Scientist: The target is an SRPBCC family protein from Myxococcia: MGALSEFTTYAKATGSRLSDQPLLFETTRHLDVTQRELFNYVTDFDRASEWIWAAKKTWADDTKAQIPGQVGSVRMIQGAAGKPMRETVKEFEAPRLLAYSAHDAAFLGTCTDHLGVLACEPHPDGGTVVCWLAYGRLPRSAVKSWMGKKLFQVALGNGMKNLERKFPPR

The starting nanobody, numbered sequentially along its chain, is: QVQLQESGGGLVQAGGSLRLSCAGSGRTSDIIRTAWFRQAPGKEREFVSSIYYRSGNTVYRDSVKGRFTIARDNAANAVYLQMNSLKPEDTAVYYCAARLRNQFDAYWGQGTQVTVSS

Predicted complex (target, then binder):
Amino acid sequence: MGALSEFTTYAKATGSRLSDQPLLFETTRHLDVTQRELFNYVTDFDRASEWIWAAKKTWADDTKAQIPGQVGSVRMIQGAAGKPMRETVKEFEAPRLLAYSAHDAAFLGTCTDHLGVLACEPHPDGGTVVCWLAYGRLPRSAVKSWMGKKLFQVALGNGMKNLERKFPPR
Amino acid sequence: QVQLQESGGGLVQAGGSLRLSCAGSGRTSDIIRTAWFRQAPGKEREFVSSIYYRSGNTVYRDSVKGRFTIARDNAANAVYLQMNSLKPEDTAVYYCAARLRNQFDAYWGQGTQVTVSS
Repeated sequence: MGALSEFTTYAKATGSRLSDQPLLFETTRHLDVTQRELFNYVTDFDRASEWIWAAKKTWADDTKAQIPGQVGSVRMIQGAAGKPMRETVKEFEAPRLLAYSAHDAAFLGTCTDHLGVLACEPHPDGGTVVCWLAYGRLPRSAVKSWMGKKLFQVALGNGMKNLERKFPPR
Repeated sequence: QVQLQESGGGLVQAGGSLRLSCAGSGRTSDIIRTAWFRQAPGKEREFVSSIYYRSGNTVYRDSVKGRFTIARDNAANAVYLQMNSLKPEDTAVYYCAARLRNQFDAYWGQGTQVTVSS
């Protein structure tokens, strides 16, 4: 058990408070980076295209925020084509937790009401544990539901691999 | 450490122009983005524009798009807001705010008054 189990419970409690939808995917890593540096990197929306899967350009729209980059700020994610995906910051607990909700249906319309939680905690042995949770509603069709889960696995899995390339695993 | 000081406010007739400056001192090399906010009497503070230092990306409130331009002068440690085609509804105290690398709180200036007469 220990600190990792309690940390994961905290992240999931936050997600359950902010979303009525099921948890579709979670991934956890132990990275050789400080909590503060990791959290600053993952909350720097200009740099999100360096690690978020399929992102070509990313930025923040702070028009609804009282503090730049915090609650009310929108992470804009432009892929190769189409309109940017928009994700509004719902909770910003620096340097520990970011939660955000998507405005748009994700992954070719296979997921709606998406809420993401990205949380990090210092590990007692050094480095930082990061947990990334995806909540959302999938289509009733079994085939489309399976596809939606698969696309979340690809997206968050590749994003986490990109973080591991920047901050090697411990 | 960062102190921000706005300047360039004043009284101007509708249709006129002003250029606001946000000068930074202290640990200005750590600033990763600067934004302008404004607050009119009896209203909540609202976002106007921002510039992201690494990417150069800019964002504007819809009501000022095409009239206001935000730009950074790295050599002067300053961010400017060029305000053209000013309207009475642009009357407010304008504040700049900076976000620093590895710090999550914003640092605010004291504000500069902009008054647009009809």

Colleague: All the structures and binding effects we discuss are inferred by computation, not observed.

Scientist: The first swap is R99K, in the binder's CDR3, where arginine grazes the target's P68 and G69. What happens?

Colleague: It comes out far ahead in the prediction and becomes the incumbent. Lysine only brushes P68, but elsewhere the binder's I32 meets target D46, its R33 forms a salt bridge with D46, and its N102 backbone hydrogen-bonds to target D44. Binder Y52 loses its packing on A60. The slimmer side chain may let the surrounding loops settle better.

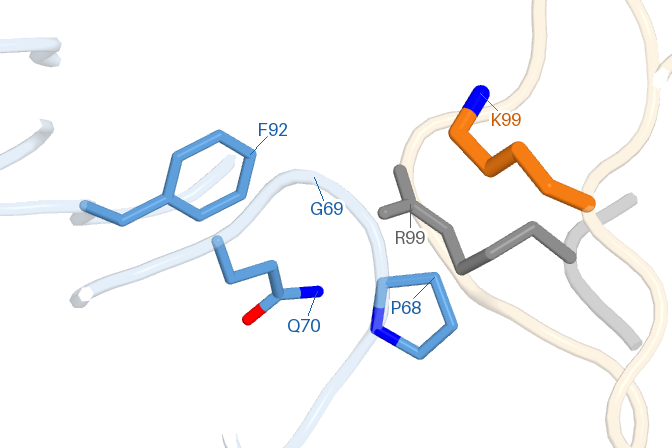
R99K beside target P68, G69, Q70 and F92, with the old side chain gray, the new one orange and target residues blue. In every panel, a dashed line is a polar contact in that particular model; some don't hold up in repeat predictions, and the text doesn't count them.

Scientist: What about A106Y? That CDR3 alanine rests on target P68.

Colleague: This variant is predicted to be harmful. Tyrosine touches target I67 and P68 and hydrogen-bonds to the P68 backbone, but the binder's I32 and R33 lose D46. The bulky ring probably gains its local contacts at the expense of the wider fit.

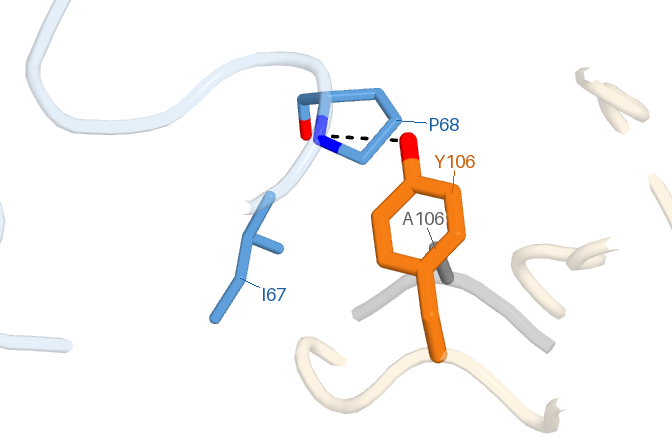
A106Y with target I67 and P68.

Scientist: In CDR2, the incumbent's N57 has no lasting contact with the target. How does N57E do?

Colleague: It comes out behind in the prediction. Glutamate forms a salt bridge with the target's K57, so the contacts don't explain the loss.

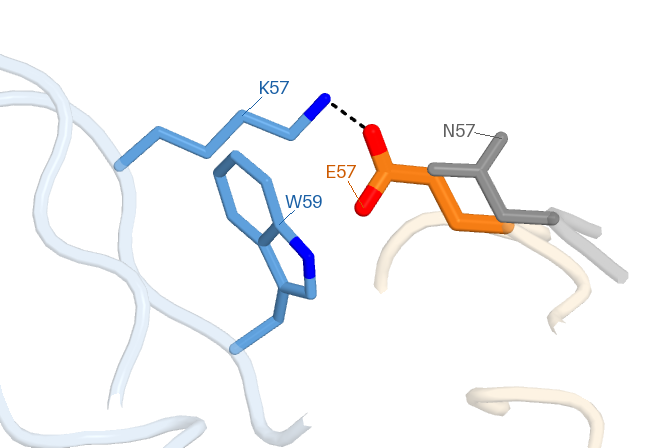
Binder swap N57E with target K57 and W59.

Scientist: F104, in CDR3, lies against the target's helix residues R36, F39 and N40, plus F92, A94 and P95. Its backbone hydrogen-bonds to N40 and Q70. Suppose we take F104I?

Colleague: That is predicted to be very harmful. Isoleucine still touches F39, N40, F92 and A94, but loses R36, P95 and the backbone bonds. A short, branched side chain apparently cannot cover this largely hydrophobic patch as a flat ring does.

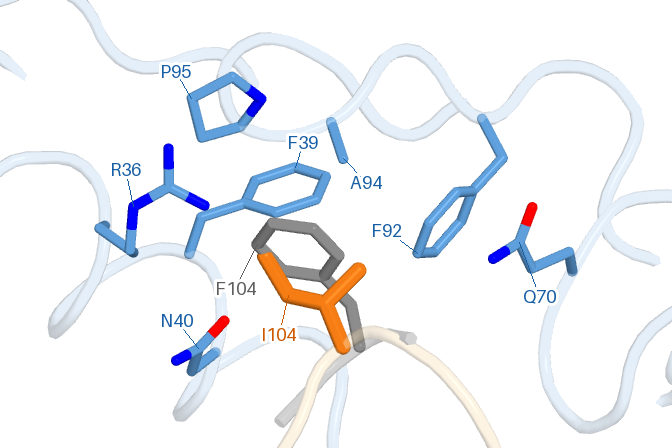
F104I among target R36, F39, N40, F92, A94 and P95.

Scientist: And F104Y, replacing the same phenylalanine?

Colleague: Tyrosine comes out ahead in the prediction, so the incumbent now carries R99K and F104Y. It keeps the backbone bonds and all the packing except that on R36. Retaining the ring probably preserves the fit, though no new contact explains the gain.

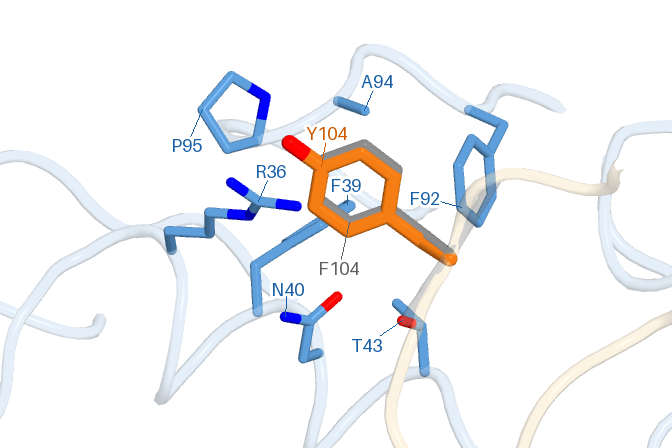
F104Y among target R36, F39, N40, F92, A94 and P95.

Scientist: In CDR1, R33 forms salt bridges with the target's D46 and D62. What does R33I do?

Colleague: The swap is predicted to be harmful. Isoleucine settles on target P68 and the binder shifts, with its I32 leaving D46 and its F37 leaving P68. A hydrocarbon side chain cannot pair with the aspartates, which may be what holds the pose.

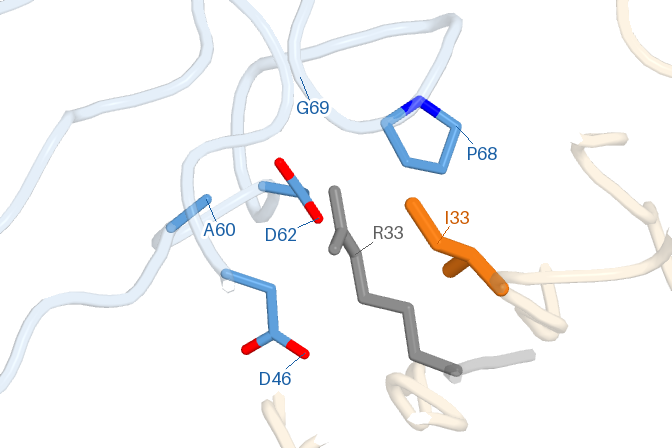
R33I with target D46, A60, D62 and P68.

Scientist: Next door, the binder's I32 sits against target D46. How about I32T?

Colleague: The prediction puts it behind the incumbent. Threonine hardly reaches D46, and the binder's R101 ends up near the like-charged target R47. Position 32 seems to supply nonpolar packing, even though its partner is an acid.

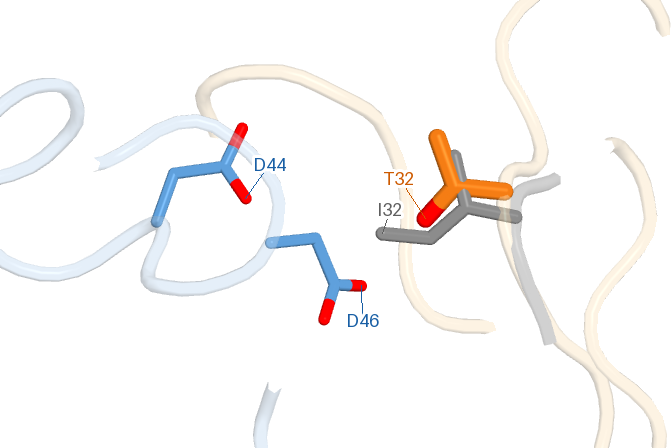
I32T with target D44 and D46.

Scientist: The binder's Y104 covers the patch around target F39 and F92. What follows from Y104D?

Colleague: It falls far behind in the prediction, and no reliable pose emerges, so there are no contacts to read. Presumably aspartate is too small to fill the site and too costly to strip of water.

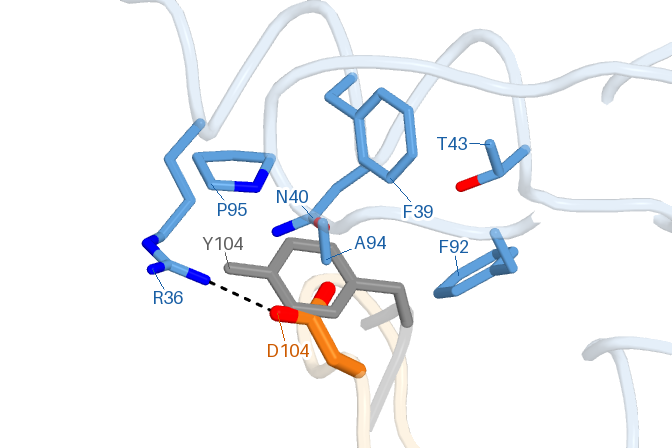
Y104D with target R36, F39, N40, F92, A94 and P95.

Scientist: Y52, in CDR2, hydrogen-bonds to the backbone of A60 on a target strand. What is the effect of Y52F?

Colleague: It is predicted to be very harmful. Phenylalanine leans on target D46, W59 and A60, but has no hydroxyl to make the bond. Farther off, the binder's A97 loses P68 and its W108 loses I67. That hydrogen bond may help align the whole interface.

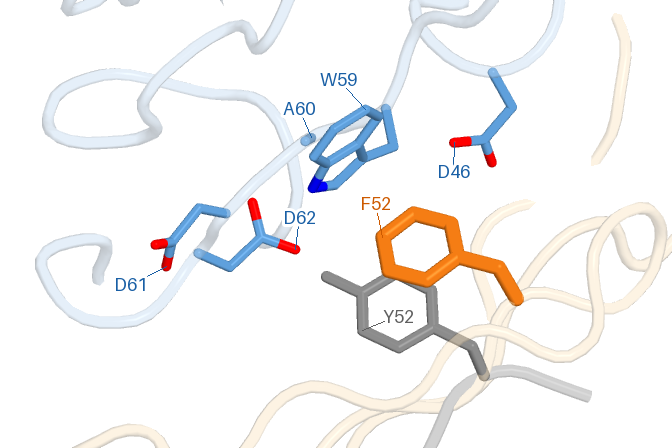
Y52F with target D46, W59, A60 and D62.

Scientist: Back to binder R33 and its salt bridges with D46 and D62. How does R33Y fare?

Colleague: This variant comes out behind in the prediction. Tyrosine touches target A60, D62 and P68, and hydrogen-bonds to D62 and the G69 backbone. Those neutral contacts evidently fall short of a positive charge between the acids.

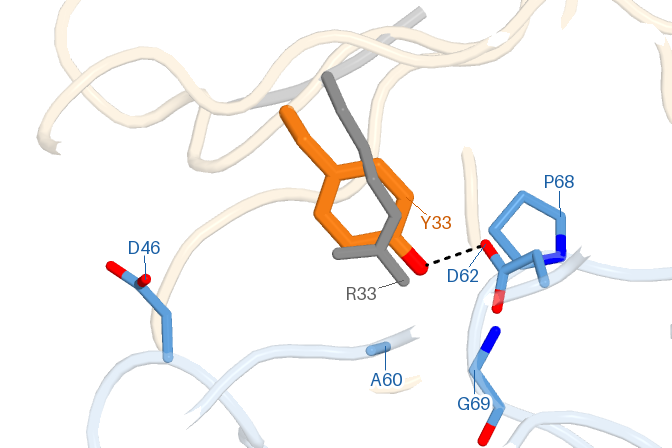
R33Y with target D46, A60, D62, P68 and G69.

Scientist: A97, at the base of CDR3, contacts target P68. What about A97Q?

Colleague: The prediction places it far behind. Glutamine hydrogen-bonds to the backbone of target Q66, but the pose moves: binder F37 loses P68, I32 loses D46, and R33 loses its salt bridge with D62. There is probably too little room for a long side chain.

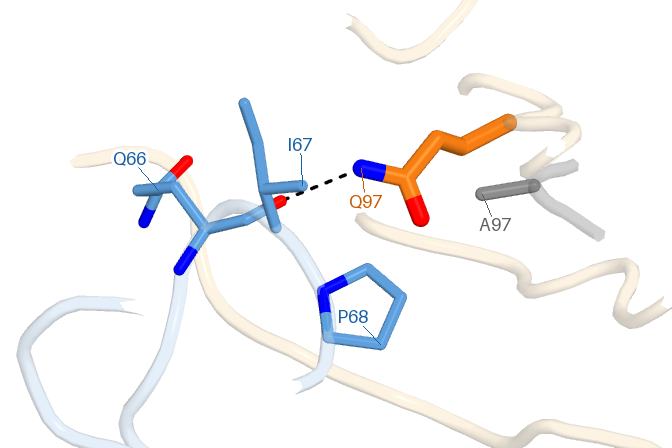
A97Q with target Q66, I67 and P68.

Scientist: And A97G, replacing that same alanine against P68?

Colleague: That is predicted to be harmful too, though less so. Glycine makes no consistent contact with the target. Taken with glutamine, this suggests that a methyl group is about the size the space allows and needs.

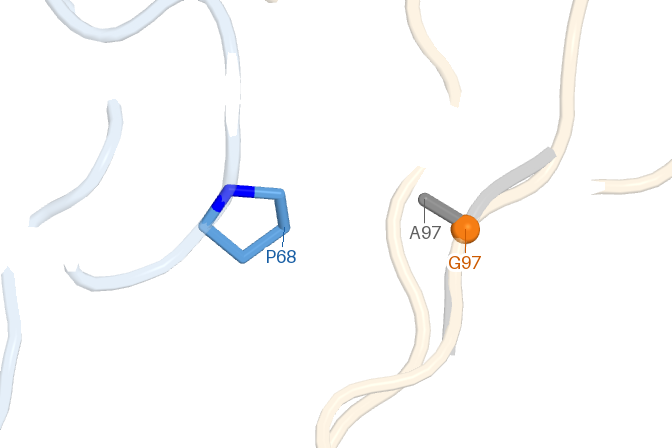
A97G with target P68.

Scientist: What does I32V do, given isoleucine's contact with target D46?

Colleague: It is predicted to be harmless, about level with the incumbent, which keeps I32. Valine still rests on D46. Since threonine is similar in size and does worse, nonpolar character seems to matter more here than length.

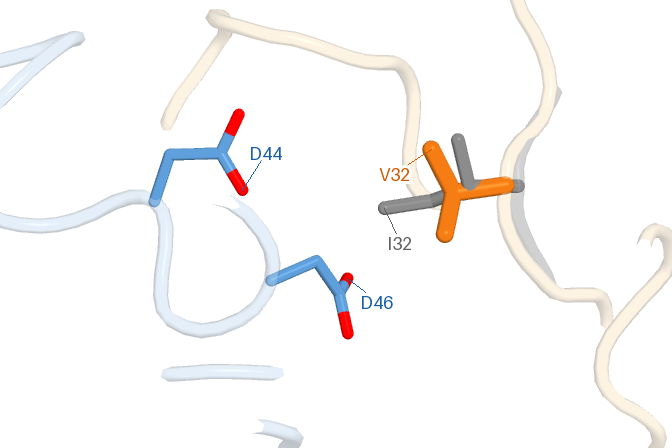
I32V with target D44 and D46.

Scientist: Now R33S, again replacing the arginine that pairs with target D46 and D62?

Colleague: Serine comes out far behind in the prediction. It holds no stable contact with the target, and binder Y52 loses its bond to the A60 backbone. With neither reach nor charge, serine probably leaves the acids poorly matched.

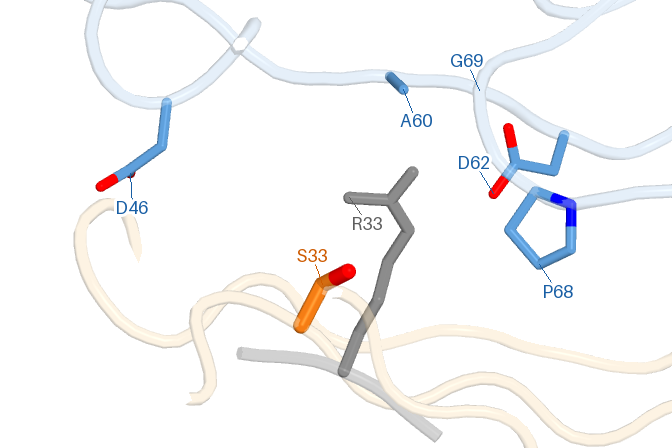
R33S with target D46, A60, D62, P68 and G69.

Scientist: And R33F, in place of the same salt-bridging arginine?

Colleague: It is predicted to be very harmful. The ring lies on target P68, while binder I32 loses D46 and Y52 loses its A60 bond. Tyrosine's hydrogen bonds may explain its milder loss, though isoleucine's is milder without any. What all these replacements lack is the positive charge.

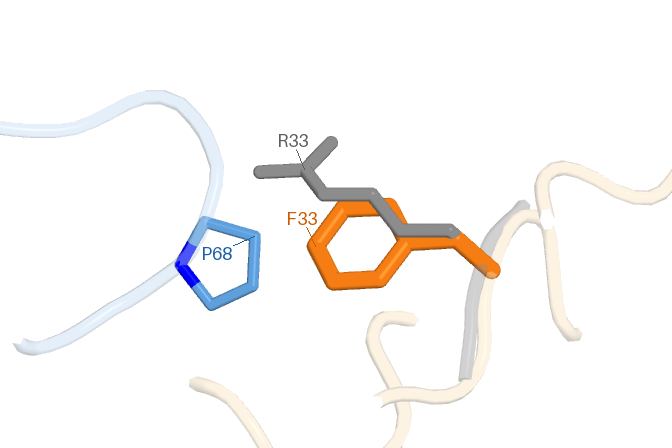
R33F with target P68, the old binder laid onto the new pose.

Scientist: What about Y104K, where the binder's tyrosine spans target F39, N40, F92, A94 and P95?

Colleague: The variant lands far behind in the prediction, with no trustworthy pose. As aspartate also does badly, flipping the charge is no remedy. The site appears to want an uncharged aromatic ring.

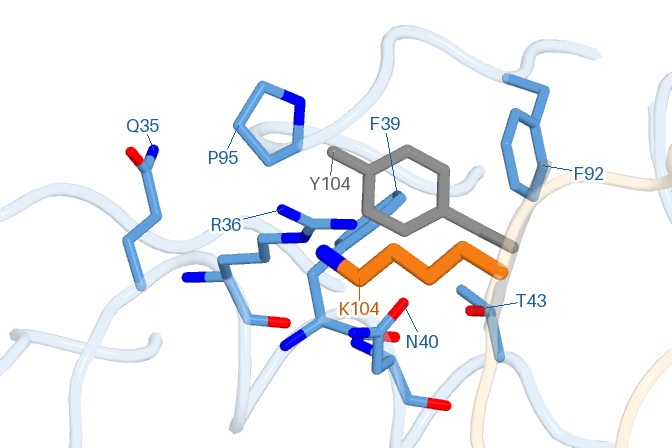
Y104K laid onto the earlier design's pose, with target R36, F39, N40, F92 and P95.

Scientist: N102, in CDR3, hydrogen-bonds through its backbone to target N40 and D44. How does N102S compare?

Colleague: It is predicted to be harmless but no better, so N102 stays. Serine keeps the backbone bonds and adds hydrogen bonds to target D44 and R47. The main chain probably does most of the work here.

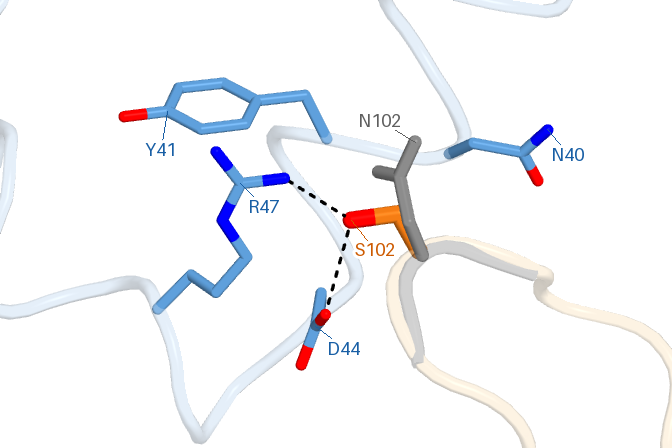
N102S with target N40, Y41, D44 and R47.

Scientist: Its neighbor in the binder, Q103, only skims target N40. What happens with Q103D?

Colleague: The swap is predicted to be helpful and joins the incumbent. Aspartate also just skims N40, but binder Y104 regains its packing on R36 while losing its backbone bond to Q70. The effect may be indirect, through the shape of the loop, though the contacts don't settle it.

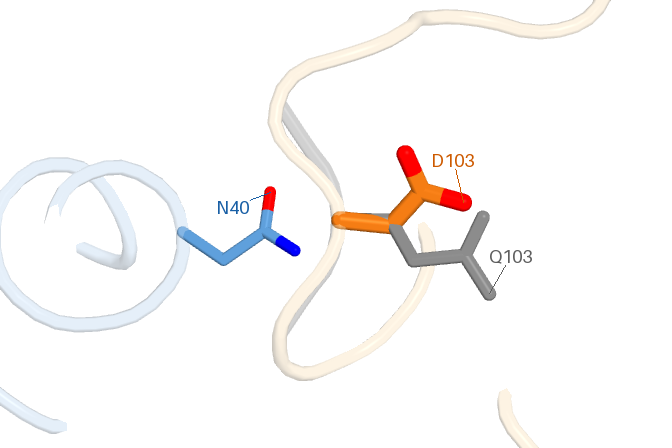
Q103D with target N40.

Scientist: Which design is best overall?

Colleague: The one carrying R99K, Q103D and F104Y, which comes out far ahead of the start in the prediction, with a confidently modelled interface: QVQLQESGGGLVQAGGSLRLSCAGSGRTSDIIRTAWFRQAPGKEREFVSSIYYRSGNTVYRDSVKGRFTIARDNAANAVYLQMNSLKPEDTAVYYCAAKLRNDYDAYWGQGTQVTVSS

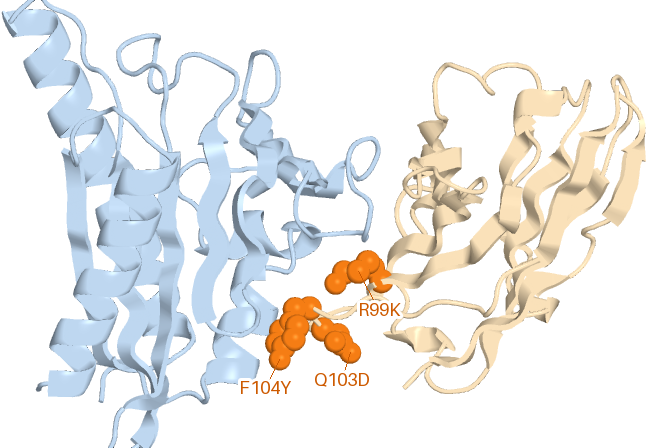
The whole final complex, with the target pale blue, the binder pale orange and the side chains that differ from the start as orange spheres.

Scientist: So what does this target want from a binder?

Colleague: The predictions favor an aromatic ring at binder position 104, preferably tyrosine, against target F39, N40, F92, A94 and P95. In the final model it also touches and hydrogen-bonds to R36. They favor arginine at 33, facing the acidic D46 and D62, though only the D62 salt bridge persists in that model. Position 52 needs tyrosine's hydroxyl for the A60 backbone, and 32 suits a nonpolar isoleucine or valine.

Around target P68, they favor alanine at binder 97 and 106, and lysine over arginine at 99. Framework residues F37, E44, R45 and W108 also meet the target's Q66 to P68 loop, and binder F47 meets D62 and T63, but no swap tests them. Binder position 102 bonds through its backbone and accepts asparagine or serine, while 103 does better with aspartate than glutamine.

They argue against a charged or non-aromatic residue at 104, a neutral one at 33, threonine at 32, glutamate at 57, glycine at 97, and bulk at 97 or 106. An added hydrogen bond or salt bridge is no guarantee of stronger predicted binding, especially when it disturbs contacts elsewhere.